Fitting a nanobody to a DjlA domain protein

How can one binder cover an oily surface while also satisfying the charged groups beside it? That is the problem at this largely helical site on the co-chaperone DjlA N-terminal domain-containing protein from Chitinophagaceae, where leucine, isoleucine and methionine lie among acidic and basic side chains. All structures and binding outcomes here are computed, and none comes from an assay.

Target sequence: MHSLPIETEQEAAVAILFASVLFTGQQLTQAQIEHLSRMLVMSARFRGHSLNDLTRKALSLQAEHGSKKLIEEAAPLVDEEFKETLFAMACEIMTADGKVDEKESEIIAMIAIYLGLSMETMKMILTTYMIRNRWNIQIIERE

Starting nanobody: DVQLQASGGGSVQAGGSLRLSCVASQNLDNFLQMGWYRQVPGSQRERVALILVPFINYAGSVEGRFTISRDNAKNSIYLQMNNLKPEDSAVYYCRAIGPGGYWGQGTQVTVSS

The two are predicted to dock like this:
Amino acid sequence: MHSLPIETEQEAAVAILFASVLFTGQQLTQAQIEHLSRMLVMSARFRGHSLNDLTRKALSLQAEHGSKKLIEEAAPLVDEEFKETLFAMACEIMTADGKVDEKESEIIAMIAIYLGLSMETMKMILTTYMIRNRWNIQIIERE
Amino acid sequence: DVQLQASGGGSVQAGGSLRLSCVASQNLDNFLQMGWYRQVPGSQRERVALILVPFINYAGSVEGRFTISRDNAKNSIYLQMNNLKPEDSAVYYCRAIGPGGYWGQGTQVTVSS
């Protein structure tokens, strides 16, 4: 048994979200940090948990193990009733610039598989966010 | 690992047609992107046609002439190329992206004036 030190559903969920935005090795932009923060603050699923602590652990685990292993190990810890919502949250942030590149397609498919979502559900959710976000303005941060 | 095998290239006169096929070693249901790329010597590969489920996009230079399709029962994607022009001459590669990303081996298309 080769398990990462992920102890709660909340740790697993935040780990998956950070793994999905950091899969290319790029640093988080300020816009991504703000978007992730808004999604987490607005979700009752994280009530009573320190978002700062969850974020720090997710970042540490992603830096040490990479996105693929982190998603693989975290996905089984996500409660069944939250899996679709978590996938939608990942799609929302990954499609926010209105585009889905090859790396994003790879990680989206991987998350859906490890969460055990049907391919029809995965495609439905992703398509919805691609439609929603295709006209979003891209924000280029400097500094 | 998924293996992709492209075929259907050949020589044809300008205005002619060819159909490329790409057969995968396993089911493509988990693949969000499937596409055809082409490359002339000395240049980078350029994308010609893309399925990004459920959307289809084409390079401007081939729009209206080329059609990408897939047949999940045969684990295959296709590129129907009509009204071929000498500038369509290239090595054509298929690509499929799901839990991992894969390239097929190239198939040569040569269009004579």

Numbering is sequential along each chain and follows no antibody scheme. Each candidate makes its substitutions in the current lead, the best nanobody so far.

1. Is Asp29Met with Leu32Asp harmful or helpful? Prediction: Harmful, apparently. In the lead's CDR1 loop, Asp29 makes a backbone hydrogen bond to target Lys123, and Leu32 nestles among target Ser105, Ile108, Ala109, Met122 and Leu126. The candidate has no reliable bound arrangement. Burying a carboxylate in that oily patch is a likely cost, though the two substitutions cannot be judged separately.

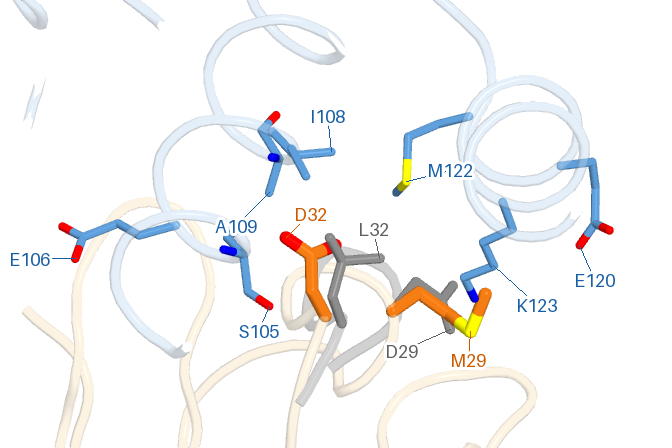
Leu32Asp and Asp29Met are overlaid on the lead's pose, with old side chains gray, new ones orange, and target residues including Ile108, Met122 and Lys123 blue. Only one of the repeated predictions is pictured each time, with dashes for its possible hydrogen bonds; only those that persist from model to model count as bonds in the text.

2. Should I expect Val53Ile to leave binding intact, or change it? Prediction: Change it, for the worse. Val53 in CDR2 rests against target Lys123. Isoleucine adds just one carbon, yet this candidate cannot be placed with confidence, and the contacts do not explain why.

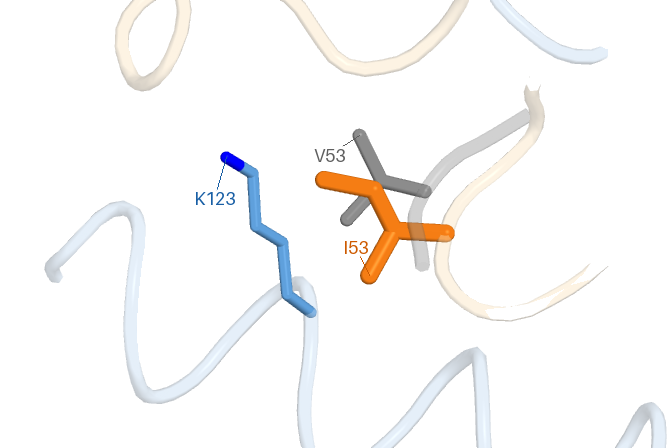
Val53Ile is shown with target Lys123.

3. Could you tell me how binding shifts, if at all, with Ile97Leu? Prediction: It shifts downward. Ile97 in CDR3 lies against target Glu102, Ser105 and Glu106, while leucine's contacts are uncertain. The two are equal in size and similarly oily, which suggests that the position of the branch matters.

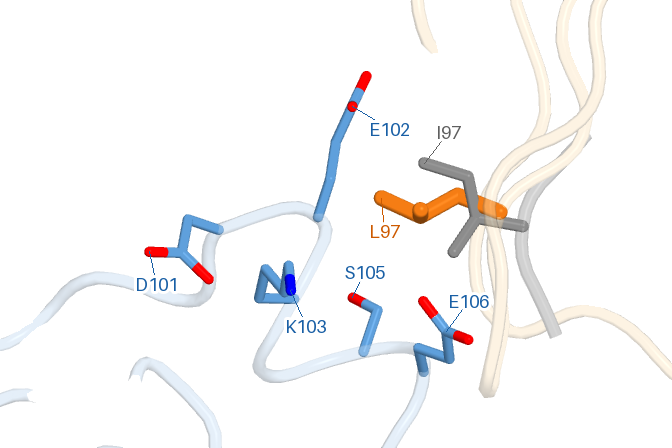
Ile97Leu is overlaid on the lead's pose near target Glu102, Ser105 and Glu106.

4. Is Pro99Leu an upgrade? Prediction: No, a downgrade. Pro99 in CDR3 meets target Ile113, and no dependable pose emerges with leucine. Leucine should suit such a nonpolar neighbor, so the loss may come from removing the ring that restrains the loop.

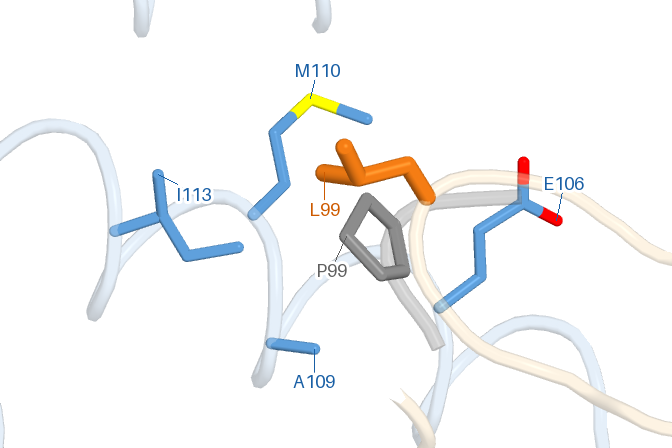
Pro99Leu is overlaid on the lead's pose near target Ala109, Met110 and Ile113.

5. May I ask whether Leu52Gly reduces the binder's hold on the target? Prediction: Yes, the hold is reduced. Leu52 in CDR2 touches target Met130, whereas the glycine candidate's placement is unclear. Removing the side chain probably sacrifices hydrophobic contact and may loosen the backbone.

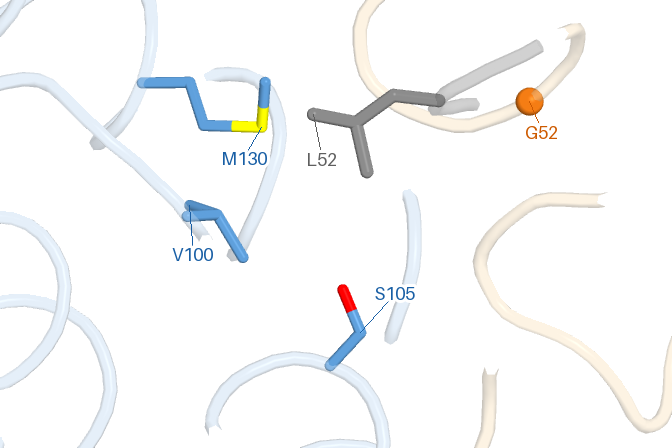
Leu52Gly is overlaid on the lead's pose near target Val100, Ser105 and Met130.

6. Is Gln33His harmful or helpful? Prediction: Harmful, apparently. Gln33 in CDR1 hydrogen-bonds to target Ser105 and to the backbone of target Val100 and Asp101, and it also lies against target Glu102. Histidine yields no trustworthy pose, perhaps because its rigid ring cannot reach the same partners.

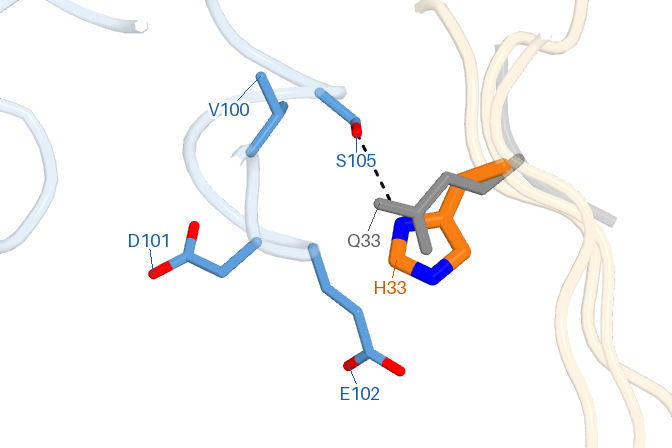
Gln33His is shown with target Val100, Asp101, Glu102 and Ser105.

7. Should I expect Gln33Val with Gly100Asp to leave binding intact, or change it? Prediction: Change it, for the worse. The new contacts are uncertain, but valine's side chain cannot make Gln33's hydrogen bonds. In CDR3, Gly100 only grazes target Glu106, which an aspartate could repel. Either substitution, or both, may be responsible, and the starting nanobody remains the current lead.

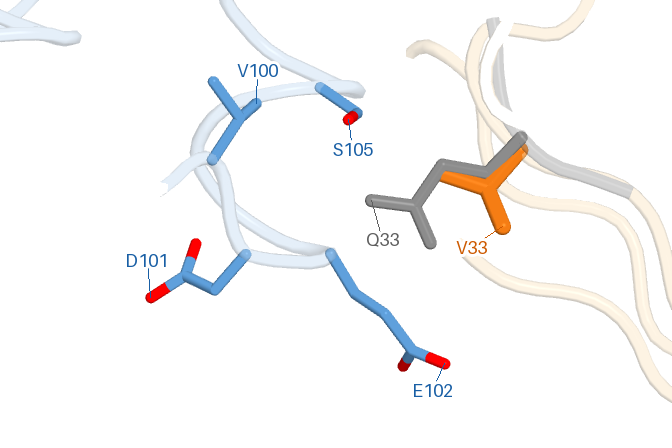
Gln33Val is overlaid on the lead's pose near target Val100, Asp101, Glu102 and Ser105.

8. How does binding shift, if at all, with Gln33Arg? Prediction: It shifts upward, by a large margin. Arg33 keeps the hydrogen bonds to the backbone of target Val100 and Asp101. It gives up the bond to target Ser105, but now lies against target Asp101 as well as Glu102 and Ser105. A long, positive hydrogen-bond donor plausibly suits this acidic corner, although it shows no salt bridge. This candidate becomes the current lead.

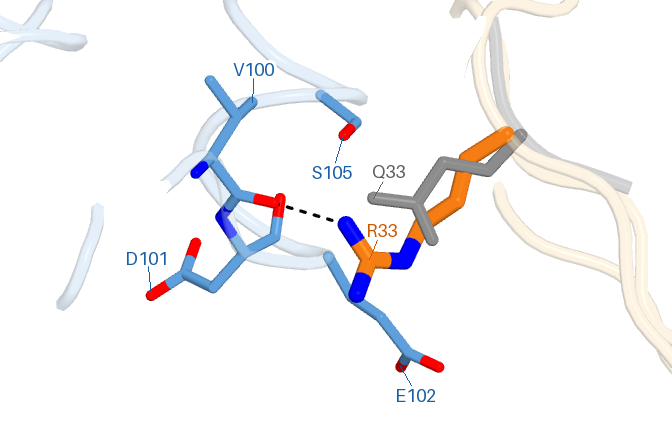
Gln33Arg is shown with target Val100, Asp101, Glu102 and Ser105.

9. Is Pro54Thr an upgrade? Prediction: No, more of a sidegrade. Pro54 in CDR2 rests on target Thr127, while threonine finds no lasting partner. Elsewhere, binder Leu52 gains target Val100, but binder Asn30 and Leu32 lose target Ile113 and Ala109, respectively. The proline's contact seems dispensable, yet with no clear gain the substitution is not kept.

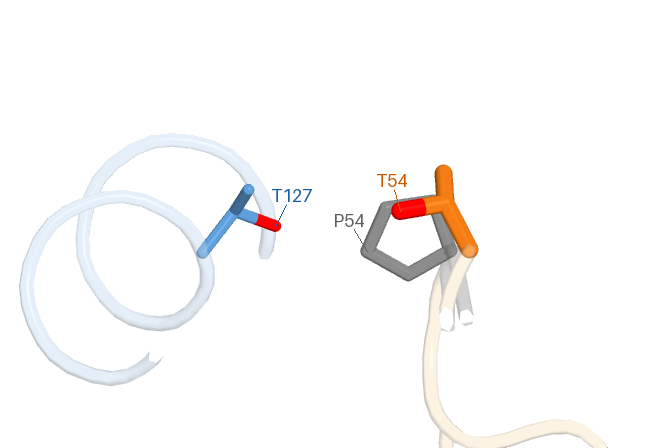
Pro54Thr is shown with target Thr127.

10. Does Leu32His reduce how well the binder holds on? Prediction: Yes, the hold is greatly reduced. Leu32 occupies the patch around target Ile108, Met122 and Leu126, and with histidine the binder has no convincing placement. A polar ring is probably a poor match for that nonpolar surface.

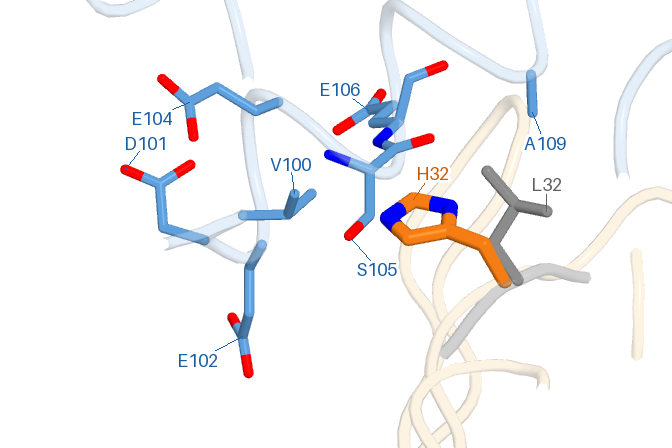
Leu32His is overlaid on the lead's pose near target Glu102, Ser105, Glu106 and Ala109.

11. Is Leu32Tyr with Gly101Ser harmful or helpful? Prediction: Very harmful, apparently. Tyrosine may be too bulky for the hydrophobic patch that Leu32 fills, while serine adds a side chain where Gly101 in CDR3 just brushes target Glu106. The resulting pose is uncertain, and neither substitution can take the blame alone.

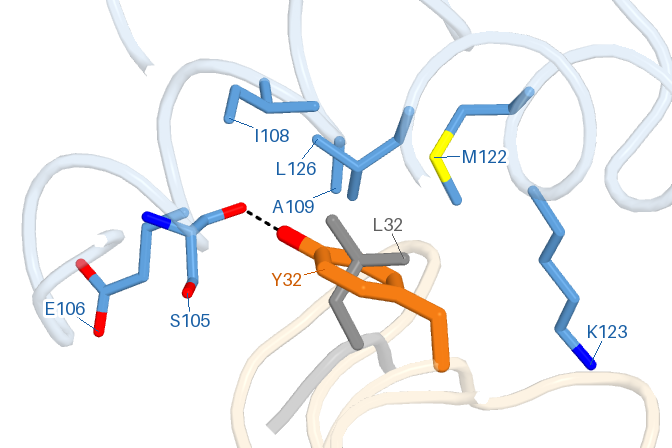
Leu32Tyr is shown with target Ile108, Ala109, Met122 and Leu126.

12. Should I expect Gly100Phe to leave binding intact, or change it? Prediction: Change it, much for the worse. Binder Gly100 skims target Glu106, and phenylalanine's contacts cannot be assigned reliably. There may be no room for a ring, or CDR3 may depend on glycine's backbone freedom.

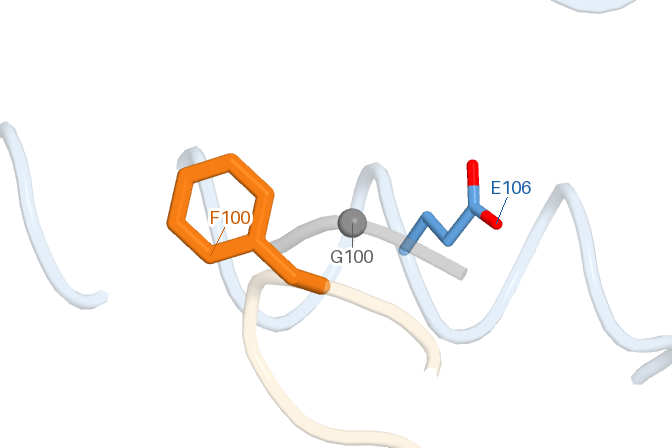
Gly100Phe is shown with target Glu106.

13. Could you tell me how binding shifts, if at all, with Ile97Tyr? Prediction: It shifts sharply downward. Ile97's fit against target Glu102, Ser105 and Glu106 gives way to an ill-defined complex. Since leucine also lost ground, this position seems to prefer isoleucine's compact shape, branched close to the backbone.

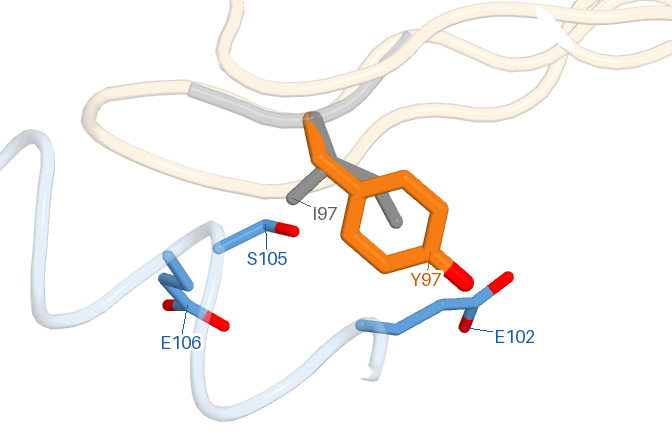
Ile97Tyr is overlaid on the lead's pose near target Glu102, Ser105 and Glu106.

14. Is Val53Ile with Pro54Lys an upgrade? Prediction: Yes, an upgrade. Ile53 keeps valine's contact with target Lys123 and also reaches Leu126. Lys54 only brushes target Thr127 and Ile131, where proline rested on Thr127. Binder Phe31 gains a backbone hydrogen bond to target Lys123, whose charge is no longer close to the like charge of binder Arg70. The contact changes at binder Asn30, Leu32 and Leu52 seen with Pro54Thr recur. Val53Ile alone hurt the starting design, so its effect may depend on Lys54 or Arg33, and the credit here belongs to the pair. Both substitutions join the current lead.

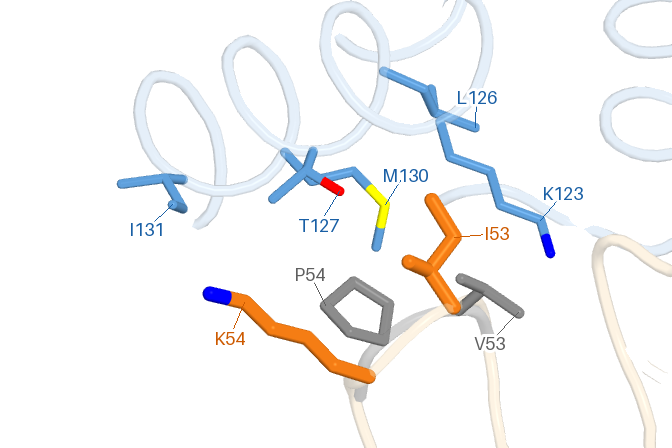
Val53Ile and Pro54Lys are shown with target Lys123, Leu126, Thr127 and Ile131.

15. May I ask whether Leu52Phe reduces the binder's hold? Prediction: No, the hold becomes firmer. Phe52 keeps leucine's contacts with target Val100 and Met130 and adds Leu126. Binder Leu32 picks up target Ala109 and Lys123, and Arg33 gains a hydrogen bond to target Ser105. Together with the loss on changing to glycine, this suggests that nonpolar bulk at position 52 fills useful space. The substitution is kept.

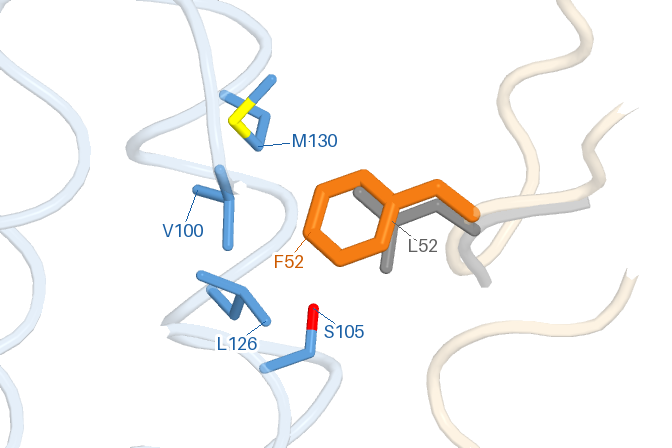
Leu52Phe is shown with target Val100, Ser105, Leu126 and Met130.

The best design overall is candidate 15, which carries Gln33Arg, Leu52Phe, Val53Ile and Pro54Lys. It has a confidently modelled interface and is predicted to bind far better than the start.

Final nanobody: DVQLQASGGGSVQAGGSLRLSCVASQNLDNFLRMGWYRQVPGSQRERVALIFIKFINYAGSVEGRFTISRDNAKNSIYLQMNNLKPEDSAVYYCRAIGPGGYWGQGTQVTVSS

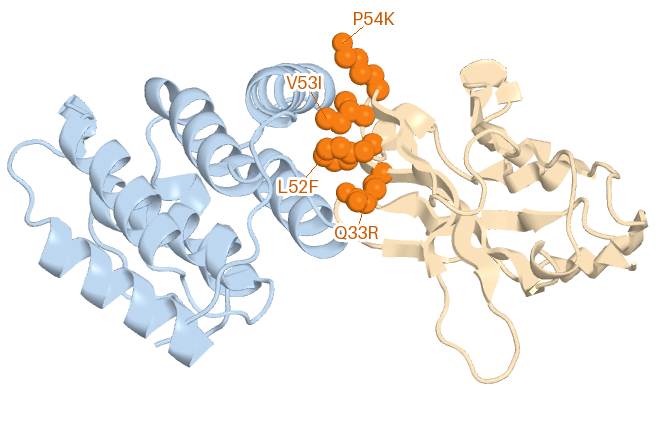
The whole final complex shows the target in pale blue and the binder in pale orange, with side chains that differ from the start as orange spheres.

What does this target want from a binder? On its hydrophobic surface, the predictions favor well-fitted nonpolar side chains: binder Leu32 against target Ile108, Met122 and Leu126, and binder Phe52 across target Val100, Leu126 and Met130. Binder Ile53, paired with Lys54, extends that cover, as does the untested Phe55. At the acidic corner, they favor arginine at binder position 33, hydrogen-bonded to the target backbone. Nearby, binder Tyr37 and Arg95, both untested, meet target Glu102 with a hydrogen bond and a salt bridge, respectively.

In CDR3, the predictions favor keeping Ile97, Pro99 and Gly100. They argue against polar or charged side chains at binder position 32, histidine at 33, removing the side chain at 52, and aromatic bulk at 97 or 100.